Side-chain swaps in a nanobody against a bacterial DUF134 protein

Target, a DUF134 domain-containing protein (possibly a single domain of it): MTKLQQIPLFQDELEAMRLCDGEELTQDDAGKNMGVSRGTVQRLLAVGRKKMVRALTEGKALIIKNEQ

Starting nanobody (VHH): QVQLVESGGGSVQAGGSLRLSCAASGNTSSIDLMGWFRQAPGKEREGVAALRRQTGYRYYADSVKGRFTVSLDNAKNTVYLQMNSLKPEDTALYYCAAVLRRRGVTWNRPSDYDYWGQGTQVTVSA

Here is the predicted structure of the unmutated complex.
Amino acid sequence: MTKLQQIPLFQDELEAMRLCDGEELTQDDAGKNMGVSRGTVQRLLAVGRKKMVRALTEGKALIIKNEQ
Amino acid sequence: QVQLVESGGGSVQAGGSLRLSCAASGNTSSIDLMGWFRQAPGKEREGVAALRRQTGYRYYADSVKGRFTVSLDNAKNTVYLQMNSLKPEDTALYYCAAVLRRRGVTWNRPSDYDYWGQGTQVTVSA
């Protein structure tokens, strides 16, 4: 095997996790910061967190992408 | 000890485009957030766009979404603001600003920014 399989992690997913999980902002405050709704933050967190767990448990690389 | 130098300002007719550049020099490795603010006469300085280096996430003011694009060349430590579909309301002195990596920074709050450029004038005529 030459390289790890890849999971795309989008920049908004990573920023939501940085704000909420890294800086411990509420989803509402992260939404205000990012210019999106709290519901959008909730979706970004759910998707991003799942990708993080999959990368760790399946031995895959996270590749940061700027598309959603 | 970071220095920021803006360029690319000028005069343009409504509907036109300009590209601003901001070159950072000095101890740039700890800079996490780089952005653009603007100030029109008689108004407060407002956030326009910013880029979070840690994540690549791009912040925009609602008034510029879809028209302006912030980008970064990491190798050159240079942030760009591509301004399309310019309106007379975009007329302002545009400042580049940067924040060292730390917690509690709000992207559009001027008091959170550690370093500032001298500003470059953008004038959009009707």

The site was mostly helical and rich in acidic residues, with numbering sequential along each chain rather than by an antibody scheme. The nanobody's CDR2 lay against target Asp12, Leu14, Glu15, Arg18, Asn33 and Met34, while CDR3 reached target Gly22, Glu23 and Asn33. All structures and binding effects here were computed estimates that only experiments could confirm. Each mutant was built on, and compared with, the best design so far, called the reference.

Mutant 1. In silico, R52D, T55R and G104R sharply lowered affinity. Nanobody Arg52 had formed a salt bridge with target Glu15, Thr55 had hydrogen-bonded to the same glutamate, and the Gly104 backbone had bonded to target Glu23. No reliable complex emerged. Aspartate facing Glu15 and arginine beside target Arg18 may both have met charge repulsion.

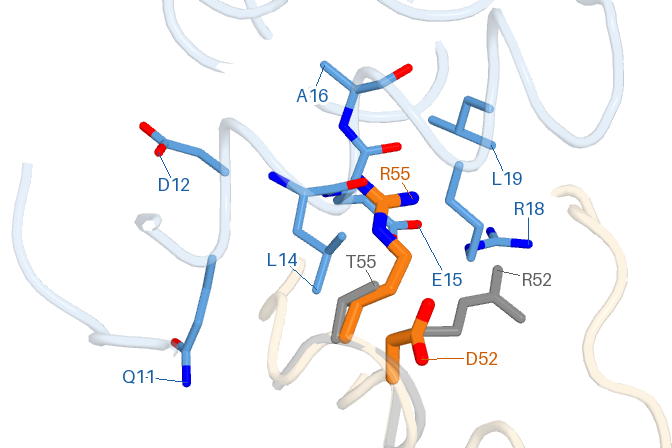
T55R and R52D overlaid on the earlier pose near target Glu15 and Arg18, with old side chains gray, new ones orange and target residues blue. Throughout, dashed lines are the polar contacts of just the one model drawn; only those that persist from model to model count as bonds in the text.

Mutant 2. The binder bearing Y57F and Y59F was predicted to engage the target less tightly than the reference. Phe57 kept the packing against target Asp12, Glu15 and Met34 but lost the hydrogen bond to the Met34 backbone. Phe59 lost its bond to Glu15 and only grazed the surface, and nanobody Arg52 stopped packing against Glu15. Only two hydroxyls had been removed, suggesting that at least one helped anchor CDR2.

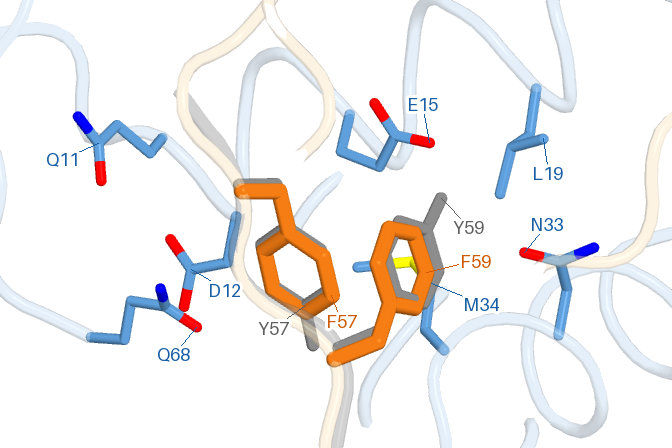
Y57F and Y59F beside target Asp12, Glu15, Asn33 and Met34.

Mutant 3. With R52F, Y59F and V105I, predicted binding went steeply downward, and the nanobody could not be placed with confidence. Its Val105 had only brushed the target, but Arg52 and Tyr59 had both been polar partners of target Glu15. Phenylalanine could replace neither bond, which may have left the carboxylate poorly satisfied.

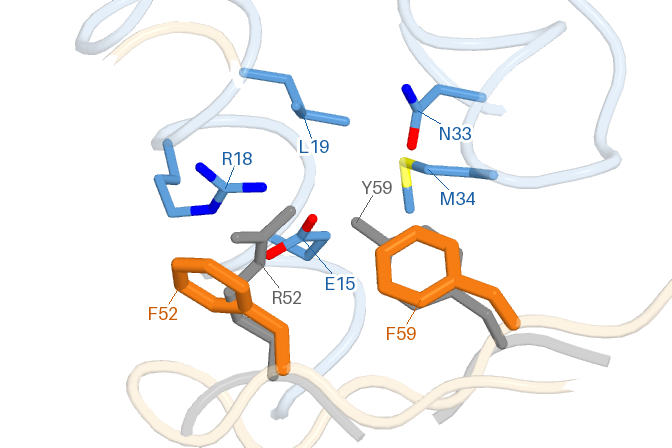
Y59F and R52F near target Glu15, Arg18, Asn33 and Met34.

Mutant 4. Modelling gave R52V, G56W and Y57K much lower affinity and no dependable pose. Valine removed the salt bridge to target Glu15, and lysine removed the ring lying over target Asp12, Glu15 and Met34. Although lysine's charge suited the acidic neighbours, a flexible chain may have been a poor substitute for that flat surface.

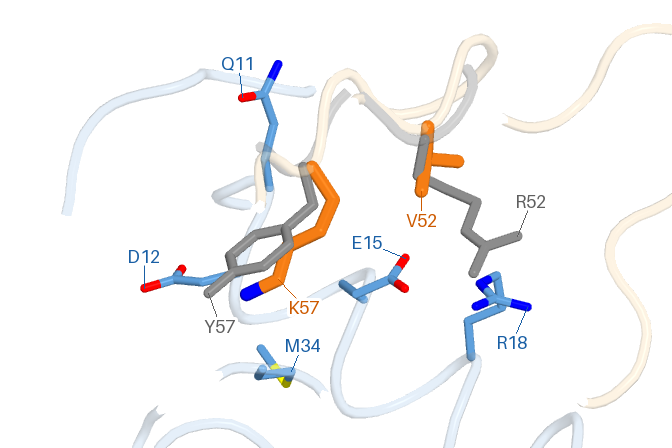
Y57K and R52V overlaid on the earlier pose near target Asp12, Glu15 and Met34.

Mutant 5. The binder carrying Y59N and R103Y was expected to hold the target far less tightly, and it docked differently. Nanobody Arg103 had bonded to the backbone of target Gly22 and Glu23, whereas Tyr103 lay against target Gln11, Asp12, Glu15 and Glu67, hydrogen-bonding to the last. Asn59 lost tyrosine's bond to Glu15 and merely skimmed target Lys32 and Asn33. The new contacts apparently did not repay the loss of the original arrangement.

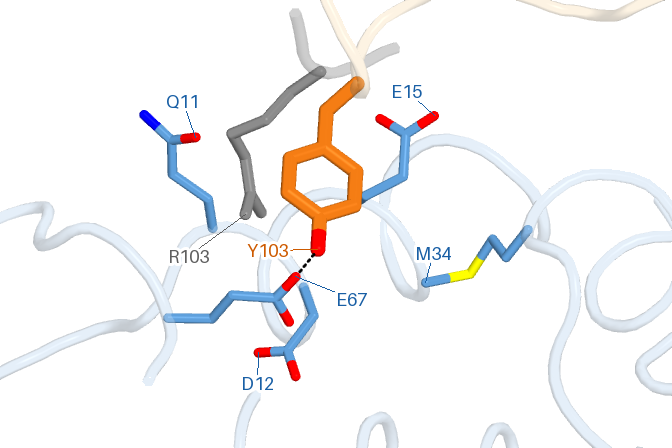
R103Y near target Gln11, Asp12, Glu15 and Glu67, with the old binder overlaid on the new pose.

Mutant 6. For Q54P, G56A and R58S, the computed direction of binding was sharply downward, with no trustworthy complex. All three original residues had made only glancing contact, so lost contacts did not explain the result. Adding proline and removing glycine may have distorted the CDR2 turn.

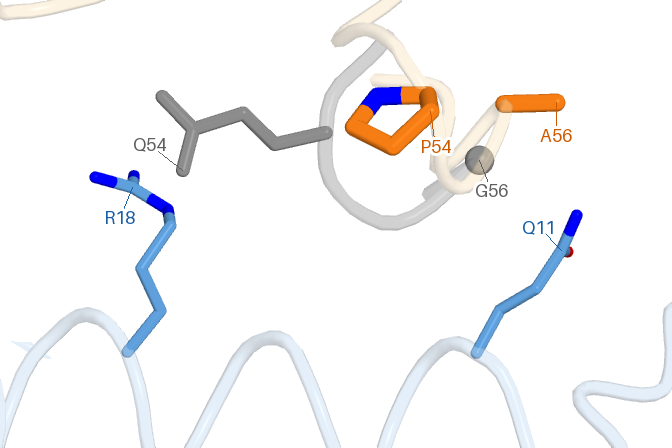
Q54P and G56A near target Gln11 and Arg18.

Mutant 7. In silico, T55I, G56Q and Y57T greatly reduced affinity and left the pose uncertain. Isoleucine could not reproduce nanobody Thr55's hydrogen bond to target Glu15. Threonine was probably too short to reach the target Met34 backbone as Tyr57 had.

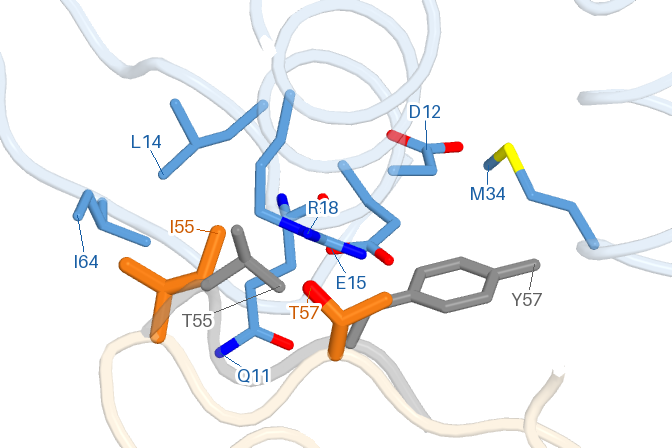
T55I and Y57T overlaid on the earlier pose near target Leu14, Glu15, Arg18 and Met34.

Mutant 8. With Y57H, Y59R and R103F, the binder was predicted to engage far less tightly than the reference, and no convincing pose was found. Histidine offered less reach than tyrosine toward target Met34, and phenylalanine had no side-chain donor for the backbone of target Gly22 and Glu23. Any attraction between nanobody Arg59 and the acidic site was seemingly not enough.

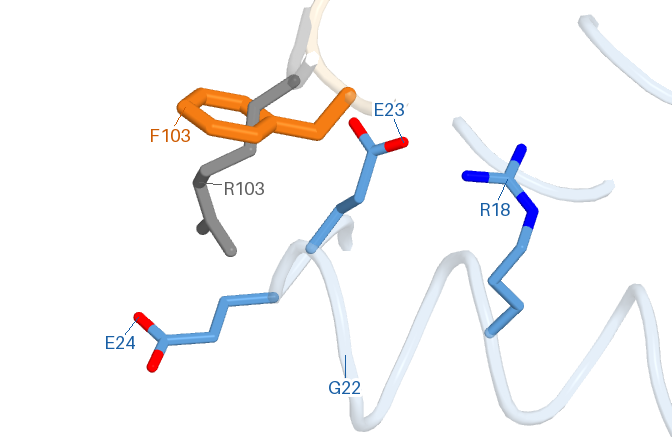
R103F overlaid on the earlier pose near target Gly22, Glu23 and Glu24.

Mutant 9. With R52W, Y59K and G104N, predicted binding went upward, and this mutant became the reference. Trp52 gave up arginine's salt bridge but packed against target Glu15 and Met34 and hydrogen-bonded to Asn33. It also removed a positive charge from beside target Arg18. Lys59 left Glu15 to bond with the target Gly35 backbone, while Asn104 lost glycine's backbone bond to target Glu23 and only grazed Leu25 and Asp29.

Nearby, nanobody Tyr57 gained packing on target Gln11, Arg103 shifted its packing from target Glu23 to Leu25, and the Val105 backbone bonded to target Asn33. Bonds from Arg103 to target Gly22 and from Trp107 to the Asn33 backbone were lost or rearranged. Tryptophan's combination of a broad ring and an NH donor plausibly suited the site, but no swap was tested alone.

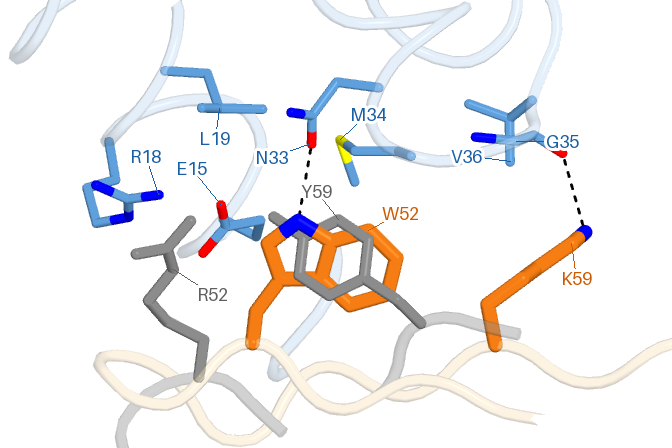
Y59K and R52W beside target Glu15, Asn33, Met34 and Gly35.

Mutant 10. Calculations gave G56D, R103K and V105N much lower affinity than the new reference, without a credible pose. Nanobody Arg103 had bonded to the backbone of target Glu23 and Glu24, and lysine kept its charge but not its spread of donors. Asp56 also brought negative charge toward an acidic surface, so either could have contributed.

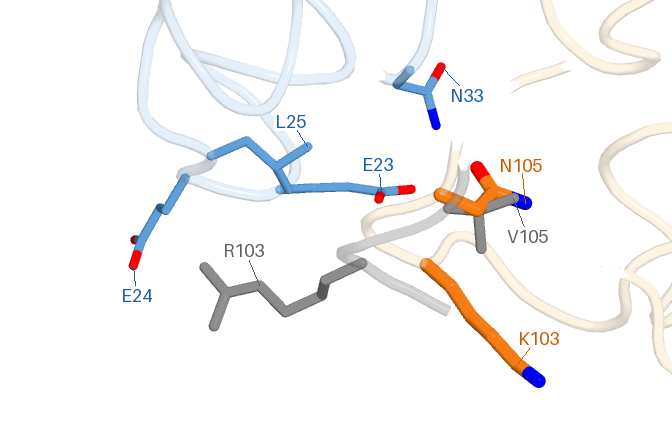
R103K and V105N overlaid on the earlier pose near target Glu23, Glu24, Leu25 and Asn33.

Mutant 11. The binder bearing D32Q, Y57T and N104D was modelled as gripping far less tightly, with no settled pose. Glutamine removed the like-charge pairing of nanobody Asp32 with target Glu23, but Asp104 added an acid near target Asp29. Losing the Tyr57 ring and its bond to target Met34 may also have outweighed any relief.

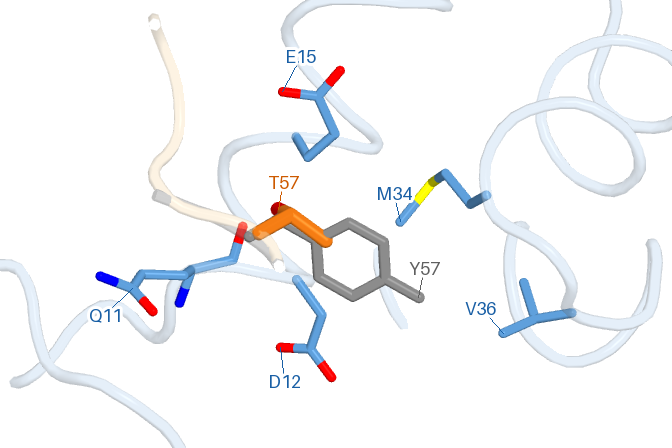
Y57T overlaid on the earlier pose near target Gln11, Asp12, Glu15 and Met34.

Mutant 12. Y57E and W107R sent computed binding steeply downward, and no reliable complex formed. Glutamate replaced a well-packed ring with a negative charge beside target Asp12 and Glu15, a likely source of repulsion. Nanobody Trp107 had bonded to target Asn33 backbone to backbone, so arginine's effect was harder to judge.

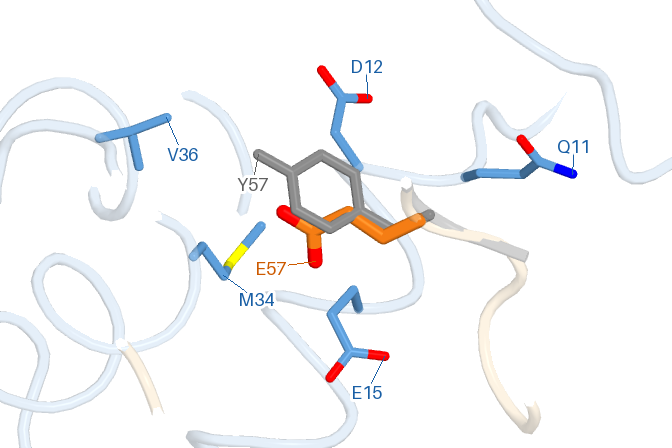
Y57E overlaid on the earlier pose near target Asp12, Glu15 and Met34.

Mutant 13. In silico, Q54E, V105Q and W107G cut affinity heavily and left the docking unresolved. Nanobody Gln54 had packed against target Arg18, which glutamate might have complemented. Val105 and Trp107 had both bonded to target Asn33 through their backbones, so those swaps may have acted by changing the shape of CDR3.

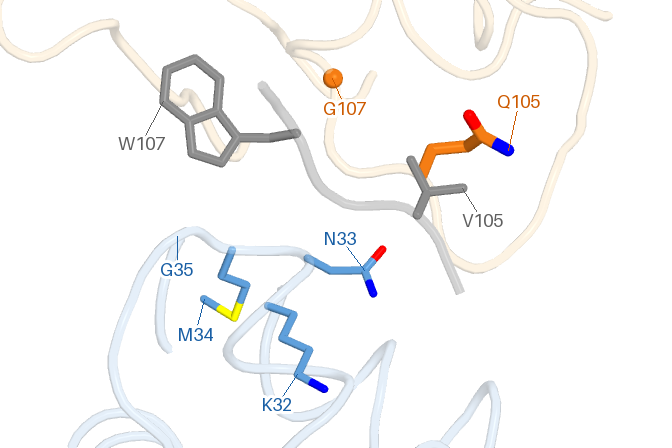
V105Q and W107G near target Lys32, Asn33 and Met34.

Mutant 14. The binder with G56R and W107L was expected to engage much less tightly, and its placement was uncertain. Nanobody Gly56 had only brushed target Gln11, and leucine could in principle have kept Trp107's backbone bond to target Asn33. The contacts offered no clear explanation, though both original residues may have supported their loops.

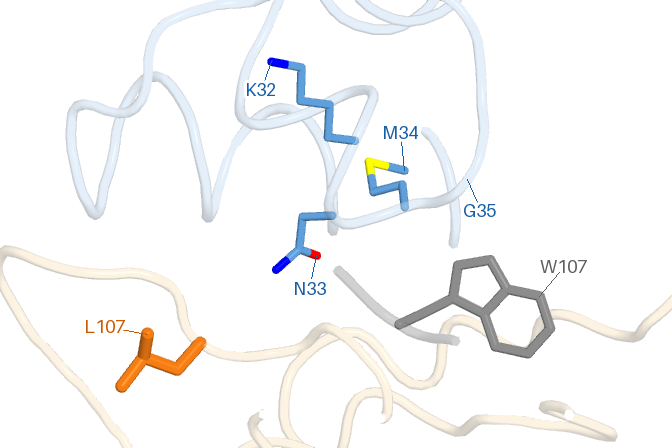
W107L overlaid on the earlier pose near target Lys32, Asn33 and Met34.

Mutant 15. For Q54E, G56S and R103V, the predicted trend in binding was strongly downward, with no dependable pose. Valine gave up arginine's bonds to the backbone of target Glu23 and Glu24, perhaps with nothing in return. A possible pairing of nanobody Glu54 with target Arg18 did not rescue the combination.

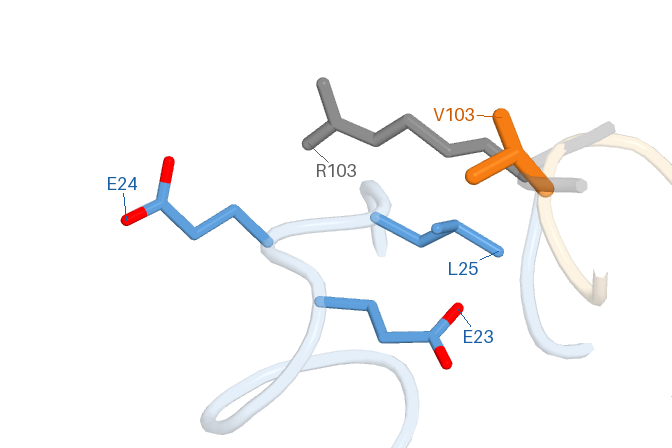
R103V overlaid on the earlier pose near target Glu23, Glu24 and Leu25.

Mutant 16. Modelling gave G56F and Y57N a large drop in affinity and no convincing complex. Asparagine could donate a hydrogen bond but lacked tyrosine's reach and its coverage of target Gln11, Asp12, Glu15 and Met34. Phenylalanine may also have crowded the CDR2 turn.

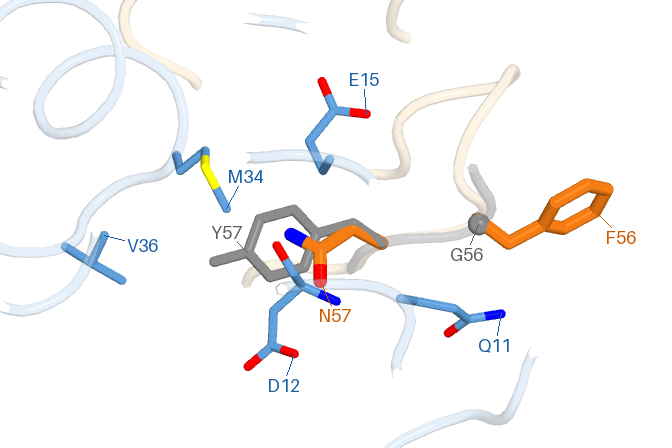
Y57N and G56F overlaid on the earlier pose near target Gln11, Asp12, Glu15 and Met34.

Mutant 17. The binder carrying R103F and V105Y was predicted to engage far less tightly than the reference, without a trustworthy pose. Phenylalanine removed the side-chain bonds to target Glu23 and Glu24. Two added rings may have been too bulky where CDR3 met target Leu25 and Asn33.

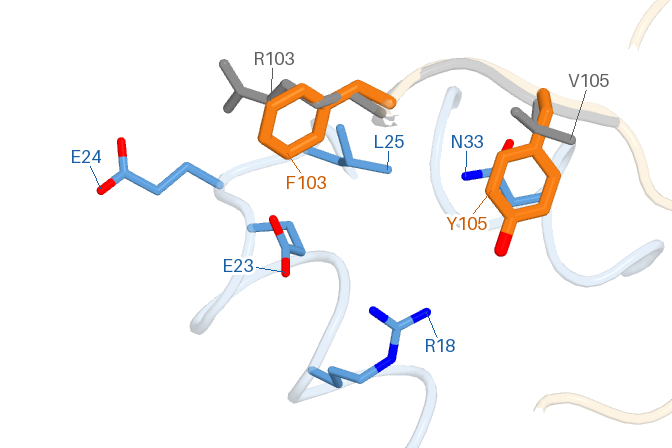
R103F and V105Y near target Glu23, Glu24, Leu25 and Asn33.

Mutant 18. With G56S and V105F, computed binding moved downward, although the nanobody still docked. Ser56 grazed target Gln11 as glycine had. Phe105 packed against target Asn33 and bonded to it backbone to backbone, but nanobody Trp107 lost its equivalent bond. The ring may have gained its contact at that neighbour's expense.

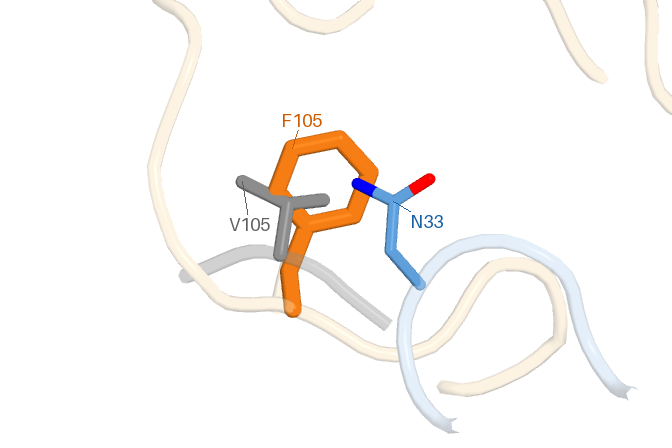
V105F beside target Asn33.

Mutant 19. In silico, Q54L and R103P raised affinity, and this mutant became the reference. Leu54 packed against target Arg18 as glutamine had. Pro103 gave up arginine's bonds to target Glu23 and Glu24, instead packing against Glu23 and Leu25 and bonding to Asn33 through its backbone. Nanobody Asn104 settled against target Leu25, while Val105 lost its bond to Asn33. Proline may have fixed CDR3 in a shape the other replacements could not, though its share could not be separated from leucine's.

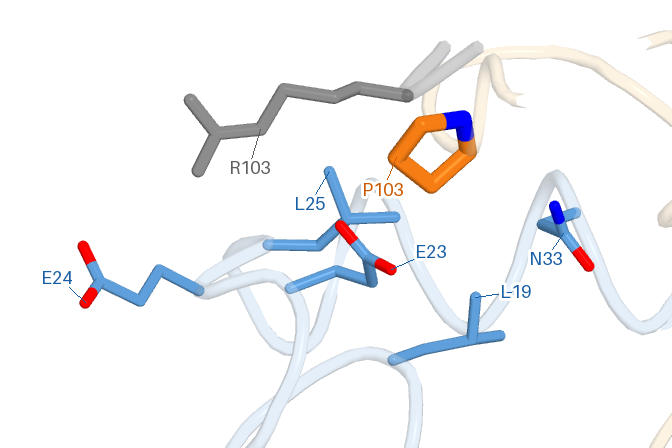
R103P beside target Glu23, Leu25 and Asn33.

Mutant 19 was the best design overall, with a confidently modelled interface and better predicted binding than the start. It carried R52W, Q54L, Y59K, R103P and G104N.

Final nanobody: QVQLVESGGGSVQAGGSLRLSCAASGNTSSIDLMGWFRQAPGKEREGVAALWRLTGYRKYADSVKGRFTVSLDNAKNTVYLQMNSLKPEDTALYYCAAVLRRPNVTWNRPSDYDYWGQGTQVTVSA

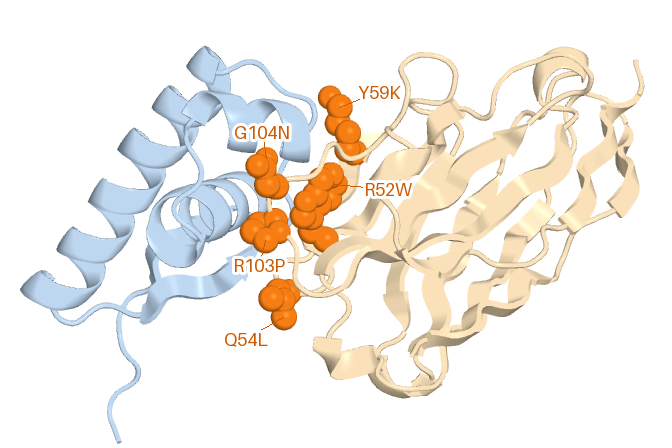
The final complex, with the target pale blue, the nanobody pale orange and side chains that differ from the start as orange spheres.

The predictions favored a CDR2 that covered target Glu15 and Met34 with aromatic side chains able to donate hydrogen bonds: Trp52 bonding to target Asn33 and Tyr57 to the Met34 backbone. Around them, the small hydroxyl-bearing Thr55 bonded to target Glu15, Leu54 lay against target Arg18, and the long Lys59 reached the target Gly35 backbone. In CDR3 they favored compact Pro103 and Asn104 against target Leu25, with Pro103 and Trp107 holding target Asn33 through backbone bonds. Despite the acidic site, fit and hydrogen bonding seemed to matter more than added positive charge.

The predictions disfavored mutants that replaced nanobody Thr55, Gly56, Tyr57 or Trp107, put acids near target Asp12 and Glu15, or placed aromatic rings at nanobody positions 103 or 105. Every mutant combined several swaps, so these preferences were better supported as combinations than as rules for single positions.